Client: The target is a DUF551 domain-containing protein, or one domain of it: MKWNKFALRKTDEEEKQYFGTDEIWSEPVPDSEEMVLVSDGVTIWLDEWYSDTDGANLMDSDALGLYWMPLPELPKEVNNDSEV

The starting minibinder is: MVPKPLTAEQLEAQRIRMLELAEEVMLILEEIVHEMVSDEEEAQRQIAHLRYQLYRLILRRFAELVARNAETRRRREEELARRRAQ

Predicted structure:
Amino acid sequence: MKWNKFALRKTDEEEKQYFGTDEIWSEPVPDSEEMVLVSDGVTIWLDEWYSDTDGANLMDSDALGLYWMPLPELPKEVNNDSEV
Amino acid sequence: MVPKPLTAEQLEAQRIRMLELAEEVMLILEEIVHEMVSDEEEAQRQIAHLRYQLYRLILRRFAELVARNAETRRRREEELARRRAQ
């Protein structure tokens, strides 16, 4: 099982100056607007990671202490031209 | 060269392919659920909910493809009209 954990870490002085907070999400984190698998160890569900200048979290749950993994890749398109 | 928009038949083929691949993804998700959840009835409830969420995601992705294709069609028609006007 290759679960990542949503966890906070302390900022250093440069990060605190840049972000304005004592804690940020420990990497890895999903990309903004990425739908991911989420679990609390009992239940697994899908949720979306949202990240902007004010902060980041899951859309439907508080991420702290939860686990996540990326979805297997889904197709984006199929056609004979295949290029855009 | 102006990109060619997809035909209605090509769009439908992509919808079908997306749904087929979603079932492949569901096989993987079912295995993950059974690794975490020993109670069969609970596992099936979680699998059903995941399937619902996955299919909603697929429908959203397909709607986005349709919208991009319509924009490609508009841009191609505008470019061809400009070339004829010259």

What is the site like?

Consultant: The binder's two helices lie against target strand residues, including M35, L37 and I44 to L46, and a target loop running through P72, L74 and P75 toward the C-terminus. All structures and binding outcomes here are computed predictions, not measurements.

Client: Binder L21, in helix 1, rests against target P75. With L21->G, is binding tightened or loosened?

Consultant: Tightened, by the look of the prediction, so this becomes the baseline. Glycine only grazes P75. Leucine may crowd the target loop, though the contacts alone don't explain the gain.

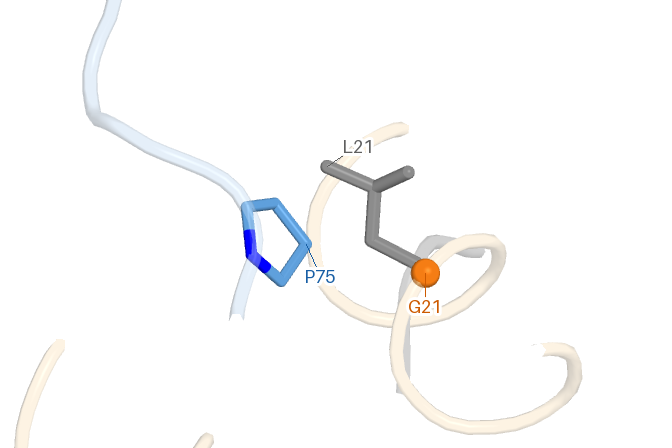
L21->G beside target P75, with the old side chain gray, the new one orange and target residues blue. Here and below, any dashes link polar atoms that lie close in one sampled model; the text follows the consensus of the predictions, so the two can differ.

Client: Binder P5 and Q10 have no steady target contact, while R68 in helix 2 forms a salt bridge with target E77. Does P5->H/Q10->N/R68->K outperform the baseline?

Consultant: No, it is predicted to underperform. None of the new residues holds a contact, and binder I58 leaves target L74. The lost salt bridge is a plausible cause, but the mutations aren't tested separately.

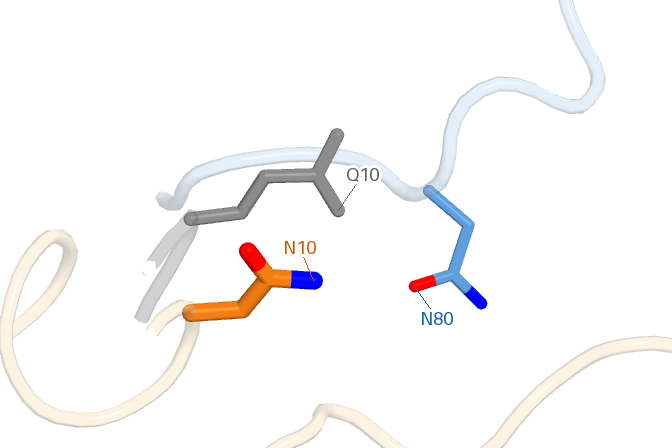
Q10->N, shown with target N80.

Client: Binder R76, in helix 2, has no lasting contact with the target. Does the R76->Y variant lose affinity?

Consultant: No, it gains predicted affinity and is carried forward. Tyrosine and binder E79 both pack against target V84, while binder V2 and K4 form backbone hydrogen bonds with target V84 and S82, respectively. The ring may hold the target's tail where it can pair with the binder's N-terminal loop.

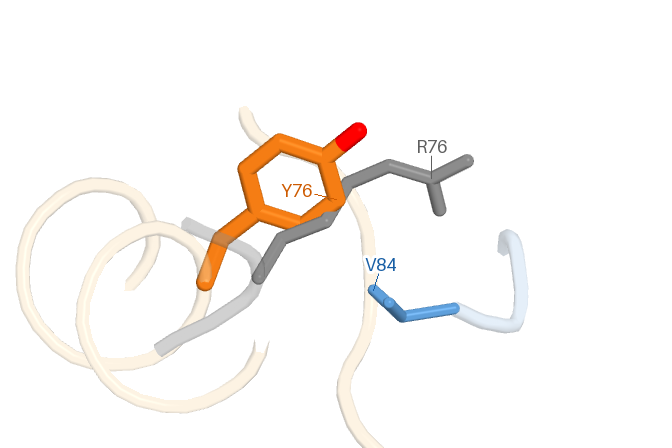
R76->Y, shown with target V84.

Client: Binder L65, also in helix 2, lacks a steady partner. Is L65->F expected to keep, gain or lose binding?

Consultant: It is expected to keep it, and the baseline stands. Phenylalanine lies against target E77, but binder E79 comes off target V84, perhaps an even trade.

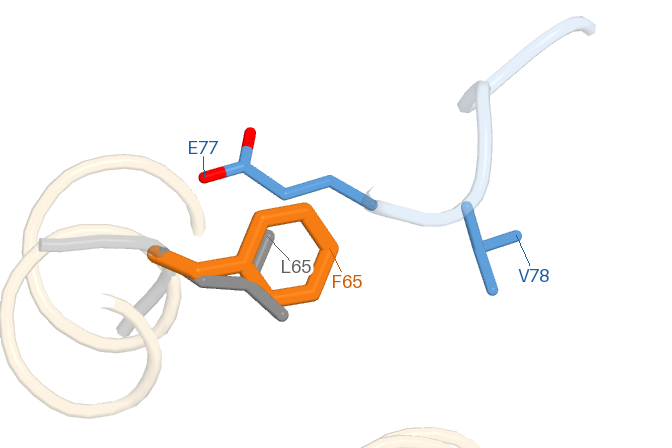
L65->F, shown with target E77 and V78.

Client: Binder L6 brushes target V78 and N80, binder M18 brushes target P75, and binder L57 sits against target M35 and L74. Does L6->S/M18->T/L57->V tighten or loosen binding?

Consultant: It loosens it in the model. Serine and threonine make no steady contact, and valine keeps only M35. Binder L54 picks up target L71, but the backbone pairing with the tail goes, as does binder Q14's packing on target V78. Smaller side chains probably support the target loop less well, though no single mutation can be blamed.

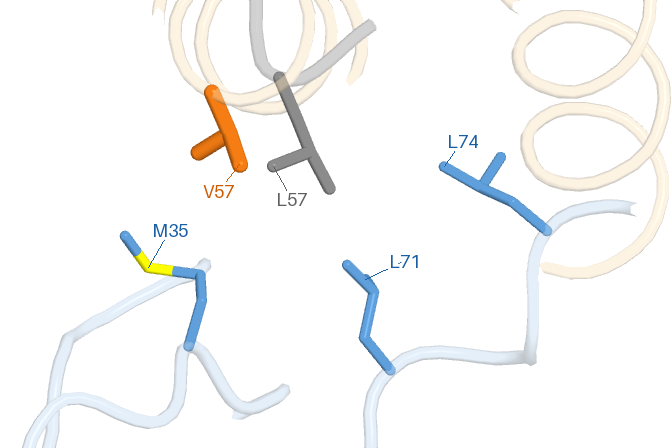
L57->V, shown with target M35, L71 and L74.

Client: In the binder's N-terminal loop, M1 touches target E83, and P3 skims target N80 and S82. Binder L65 still has no steady partner. Does M1->S/P3->I/L65->F outperform the baseline?

Consultant: Yes, it is predicted to, and all three mutations are kept. Serine hydrogen-bonds to target E83, isoleucine packs against target N80, and phenylalanine meets target E77. Binder R60 loses its salt bridge to target E48, and binder E79 its contact with target V84. Since L65->F alone is neutral, the gain probably involves one or both loop mutations fitting the tail better.

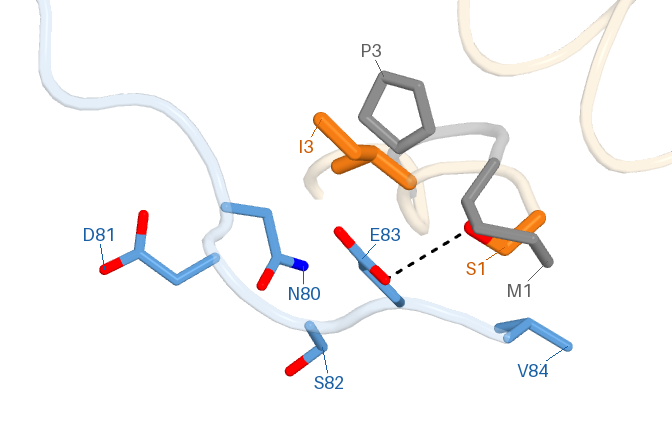
P3->I and M1->S, shown with target N80 through V84.

Client: Binder M36, in helix 1, nestles among target W3, G41, V42 and I44. Does M36->L lose affinity?

Consultant: No, computed affinity is preserved, though the mutation isn't adopted. Leucine keeps those contacts except W3, and binder R61 gains target L74. Either hydrophobic side chain seems to suit this patch.

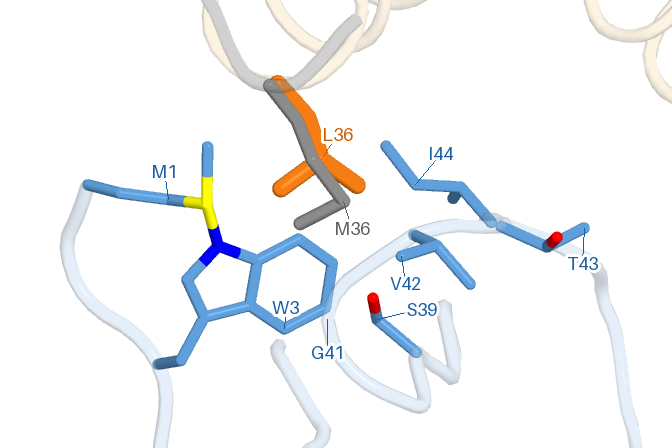
M36->L, shown with target residues including W3, G41, V42 and I44.

Client: Binder I28, in helix 1, leans on target P72. Should I expect I28->V to keep, gain or lose binding?

Consultant: Expect it to keep binding, with no change of baseline. Valine still reaches P72, so isoleucine's extra carbon appears to add little.

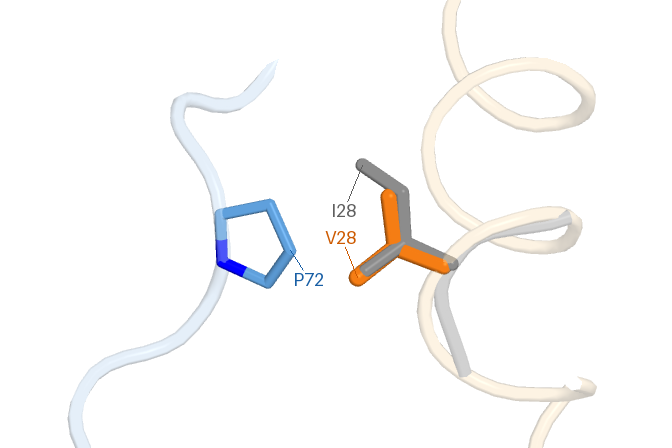
I28->V, shown with target P72.

Client: Binder Q46, in helix 2, hydrogen-bonds to the backbone of target V42 and I44 and touches target T43. With Q46->I, is binding tightened or loosened?

Consultant: Loosened, according to the prediction. Isoleucine retains the T43 contact, but its side chain cannot form hydrogen bonds. That likely leaves polar backbone groups on the target without the partner that glutamine's amide supplies.

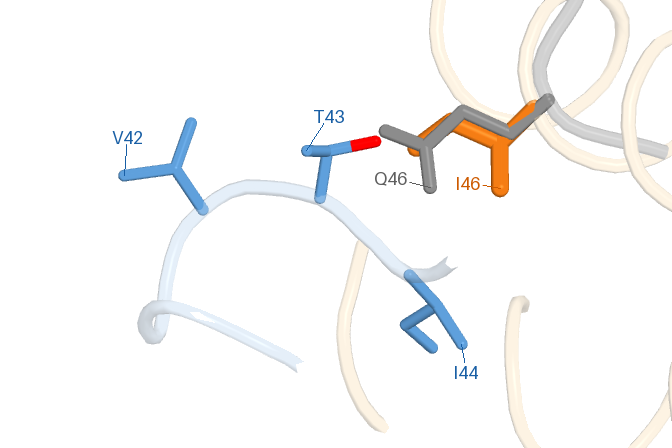
Q46->I, shown with target V42, T43 and I44.

Client: Binder V2 pairs backbone to backbone with target V84. Does V2->H outperform the baseline?

Consultant: No, it underperforms in the model. Histidine hardly reaches V84. Hydrogen bonds also vanish between binder S1 and target E83, binder K4 and target S82, and binder R17 and the backbone of target K76. Valine's beta-branched side chain favors an extended chain, which may keep the whole segment aligned.

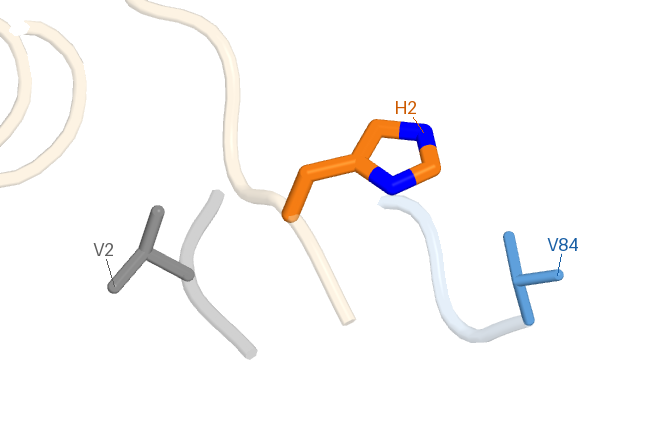
V2->H, shown with target V84.

Client: Binder I32, in helix 1, contacts the target's M1. Does I32->V lose affinity?

Consultant: No, predicted affinity holds, and the baseline stays. Valine only brushes target W3, I44 and M69, while binder L29 gains target L71 and binder F65 gains target N79. Those adjustments may offset the lost packing.

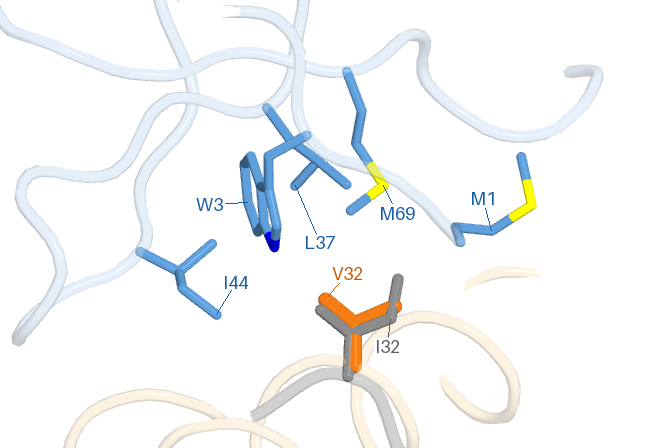
I32->V, shown with target M1, W3, L37, I44 and M69.

Client: Binder R61, in helix 2, lightly touches target L74 and E77. Is R61->K expected to keep, gain or lose binding?

Consultant: The prediction is that it keeps it, so arginine remains. Lysine settles on target L74 as binder I58 loses that contact. Binder Q14 bonds to the backbone of target K76, and binder R60 regains target E48. The contacts seem to shuffle without net benefit.

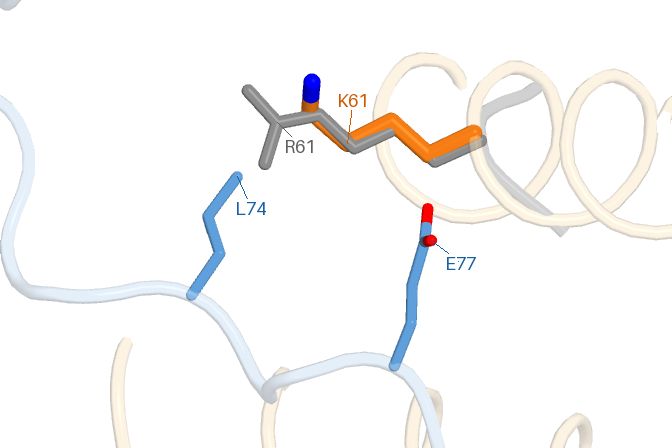
R61->K, shown with target L74 and E77.

Client: Binder Q53, in helix 2, lies against target L46 and hydrogen-bonds to its backbone. Does Q53->F tighten or loosen binding?

Consultant: It loosens predicted binding. Phenylalanine loses the hydrogen bond and scarcely meets L46, and binder Q14 stops packing against target V78. Although L46 is hydrophobic, its backbone apparently calls for a polar partner.

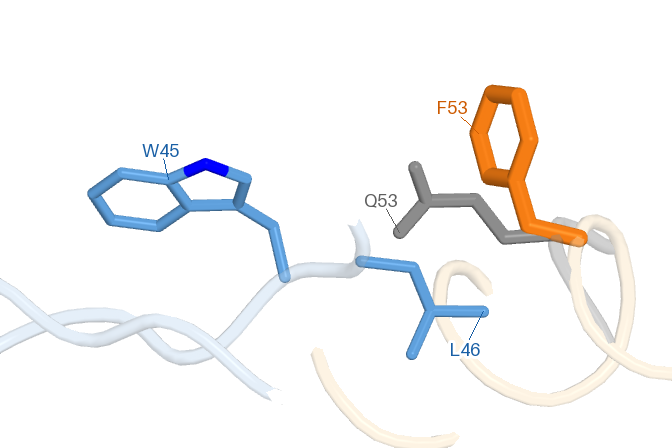
Q53->F, shown with target W45 and L46.

Client: Binder I3 rests on target N80, binder I32 on target M1, and binder I58 on target L74 and P75. Does I3->L/I32->T/I58->S outperform the baseline?

Consultant: No, it is computed to underperform. Leucine shifts to target E83, threonine only grazes target W3 and I44, and serine hardly touches target L74. Binder R60 bridges to target E48 and binder R61 meets target L74, without making up the loss. Putting polar groups against hydrophobic surfaces may be the cost, but the individual effects are unresolved.

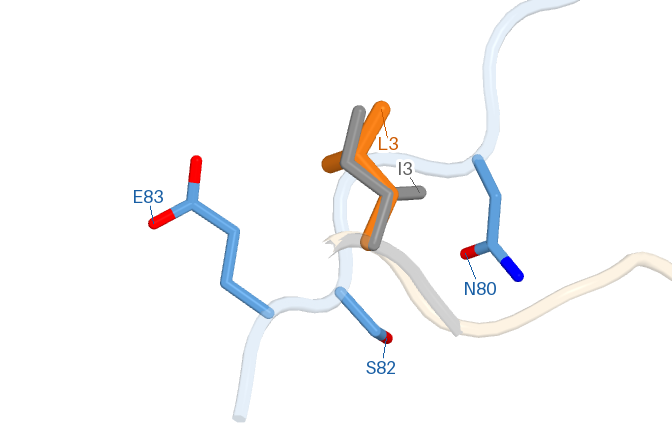
I3->L, shown with target N80, S82 and E83.

Client: Binder Q14, in helix 1, packs against target V78 and hydrogen-bonds to its backbone. Does Q14->E lose affinity?

Consultant: No, modelled affinity is preserved, and glutamine stays. Glutamate keeps both interactions and adds contact with target E77, while binder R61 gains target L74. Both side chains can accept a hydrogen bond and have similar reach, which probably explains the tolerance.

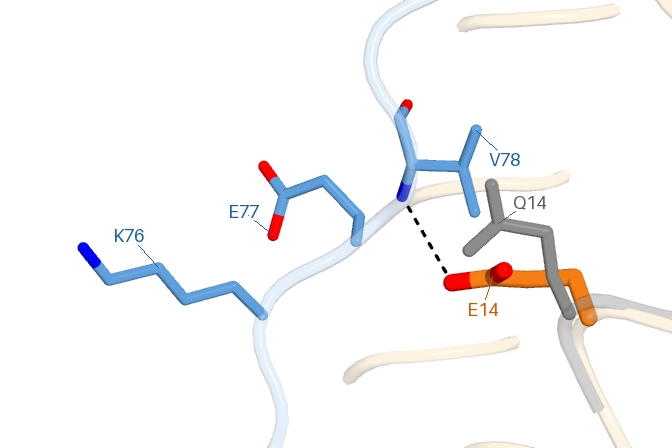
Q14->E, shown with target K76, E77 and V78.

Client: Binder R61 makes only glancing contact with target L74 and E77. Would you expect R61->I to keep, gain or lose binding?

Consultant: It is expected to keep binding, leaving the baseline unchanged. Isoleucine touches the same residues just as lightly, and binder R60 recovers its salt bridge with target E48. With lysine also neutral, position 61 seems to need neither a charge nor a particular shape.

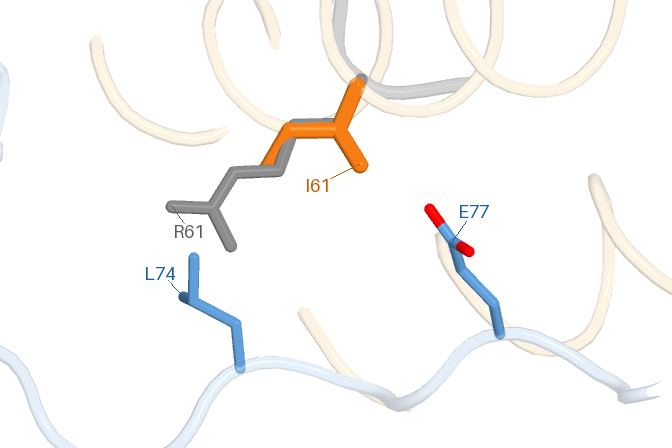
R61->I, shown with target L74 and E77.

Client: Which variant ranks highest overall?

Consultant: The one carrying M1->S/P3->I/L21->G/L65->F/R76->Y. It is predicted to bind far better than the start, with a confidently modelled interface. Its sequence is: SVIKPLTAEQLEAQRIRMLEGAEEVMLILEEIVHEMVSDEEEAQRQIAHLRYQLYRLILRRFAEFVARNAETRRRYEEELARRRAQ

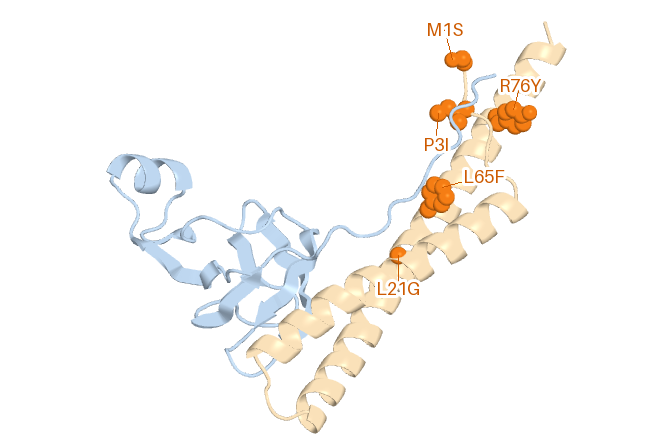
The whole final complex, with the target pale blue, the binder pale orange and side chains that differ from the start as orange spheres.

Client: What does this target want from a binder?

Consultant: Along the target's V42 to L46 stretch, the predictions favor glutamines at binder positions 46 and 53 that hydrogen-bond to the backbone. Around them, they favor hydrophobic packing: binder M36 and L50 near target I44, and binder V25, I28, L29, L57 and I58 along target P72 to P75. At binder position 21, glycine is preferred to leucine.

For the target's tail, they favor tyrosine at binder position 76 and an N-terminal loop able to pair backbones, with V2 retained and S1 and I3 supported as part of a combined change. Conservative swaps at binder positions 14, 28, 32 and 36 are tolerated, and position 61 is permissive. The predictions argue against hydrophobic replacements for binder Q46 or Q53 and against histidine at position 2. Less certainly, because those mutations come in groups, they disfavor shrinking binder L57, making I32 or I58 polar, or giving up binder R68's salt bridge to target E77.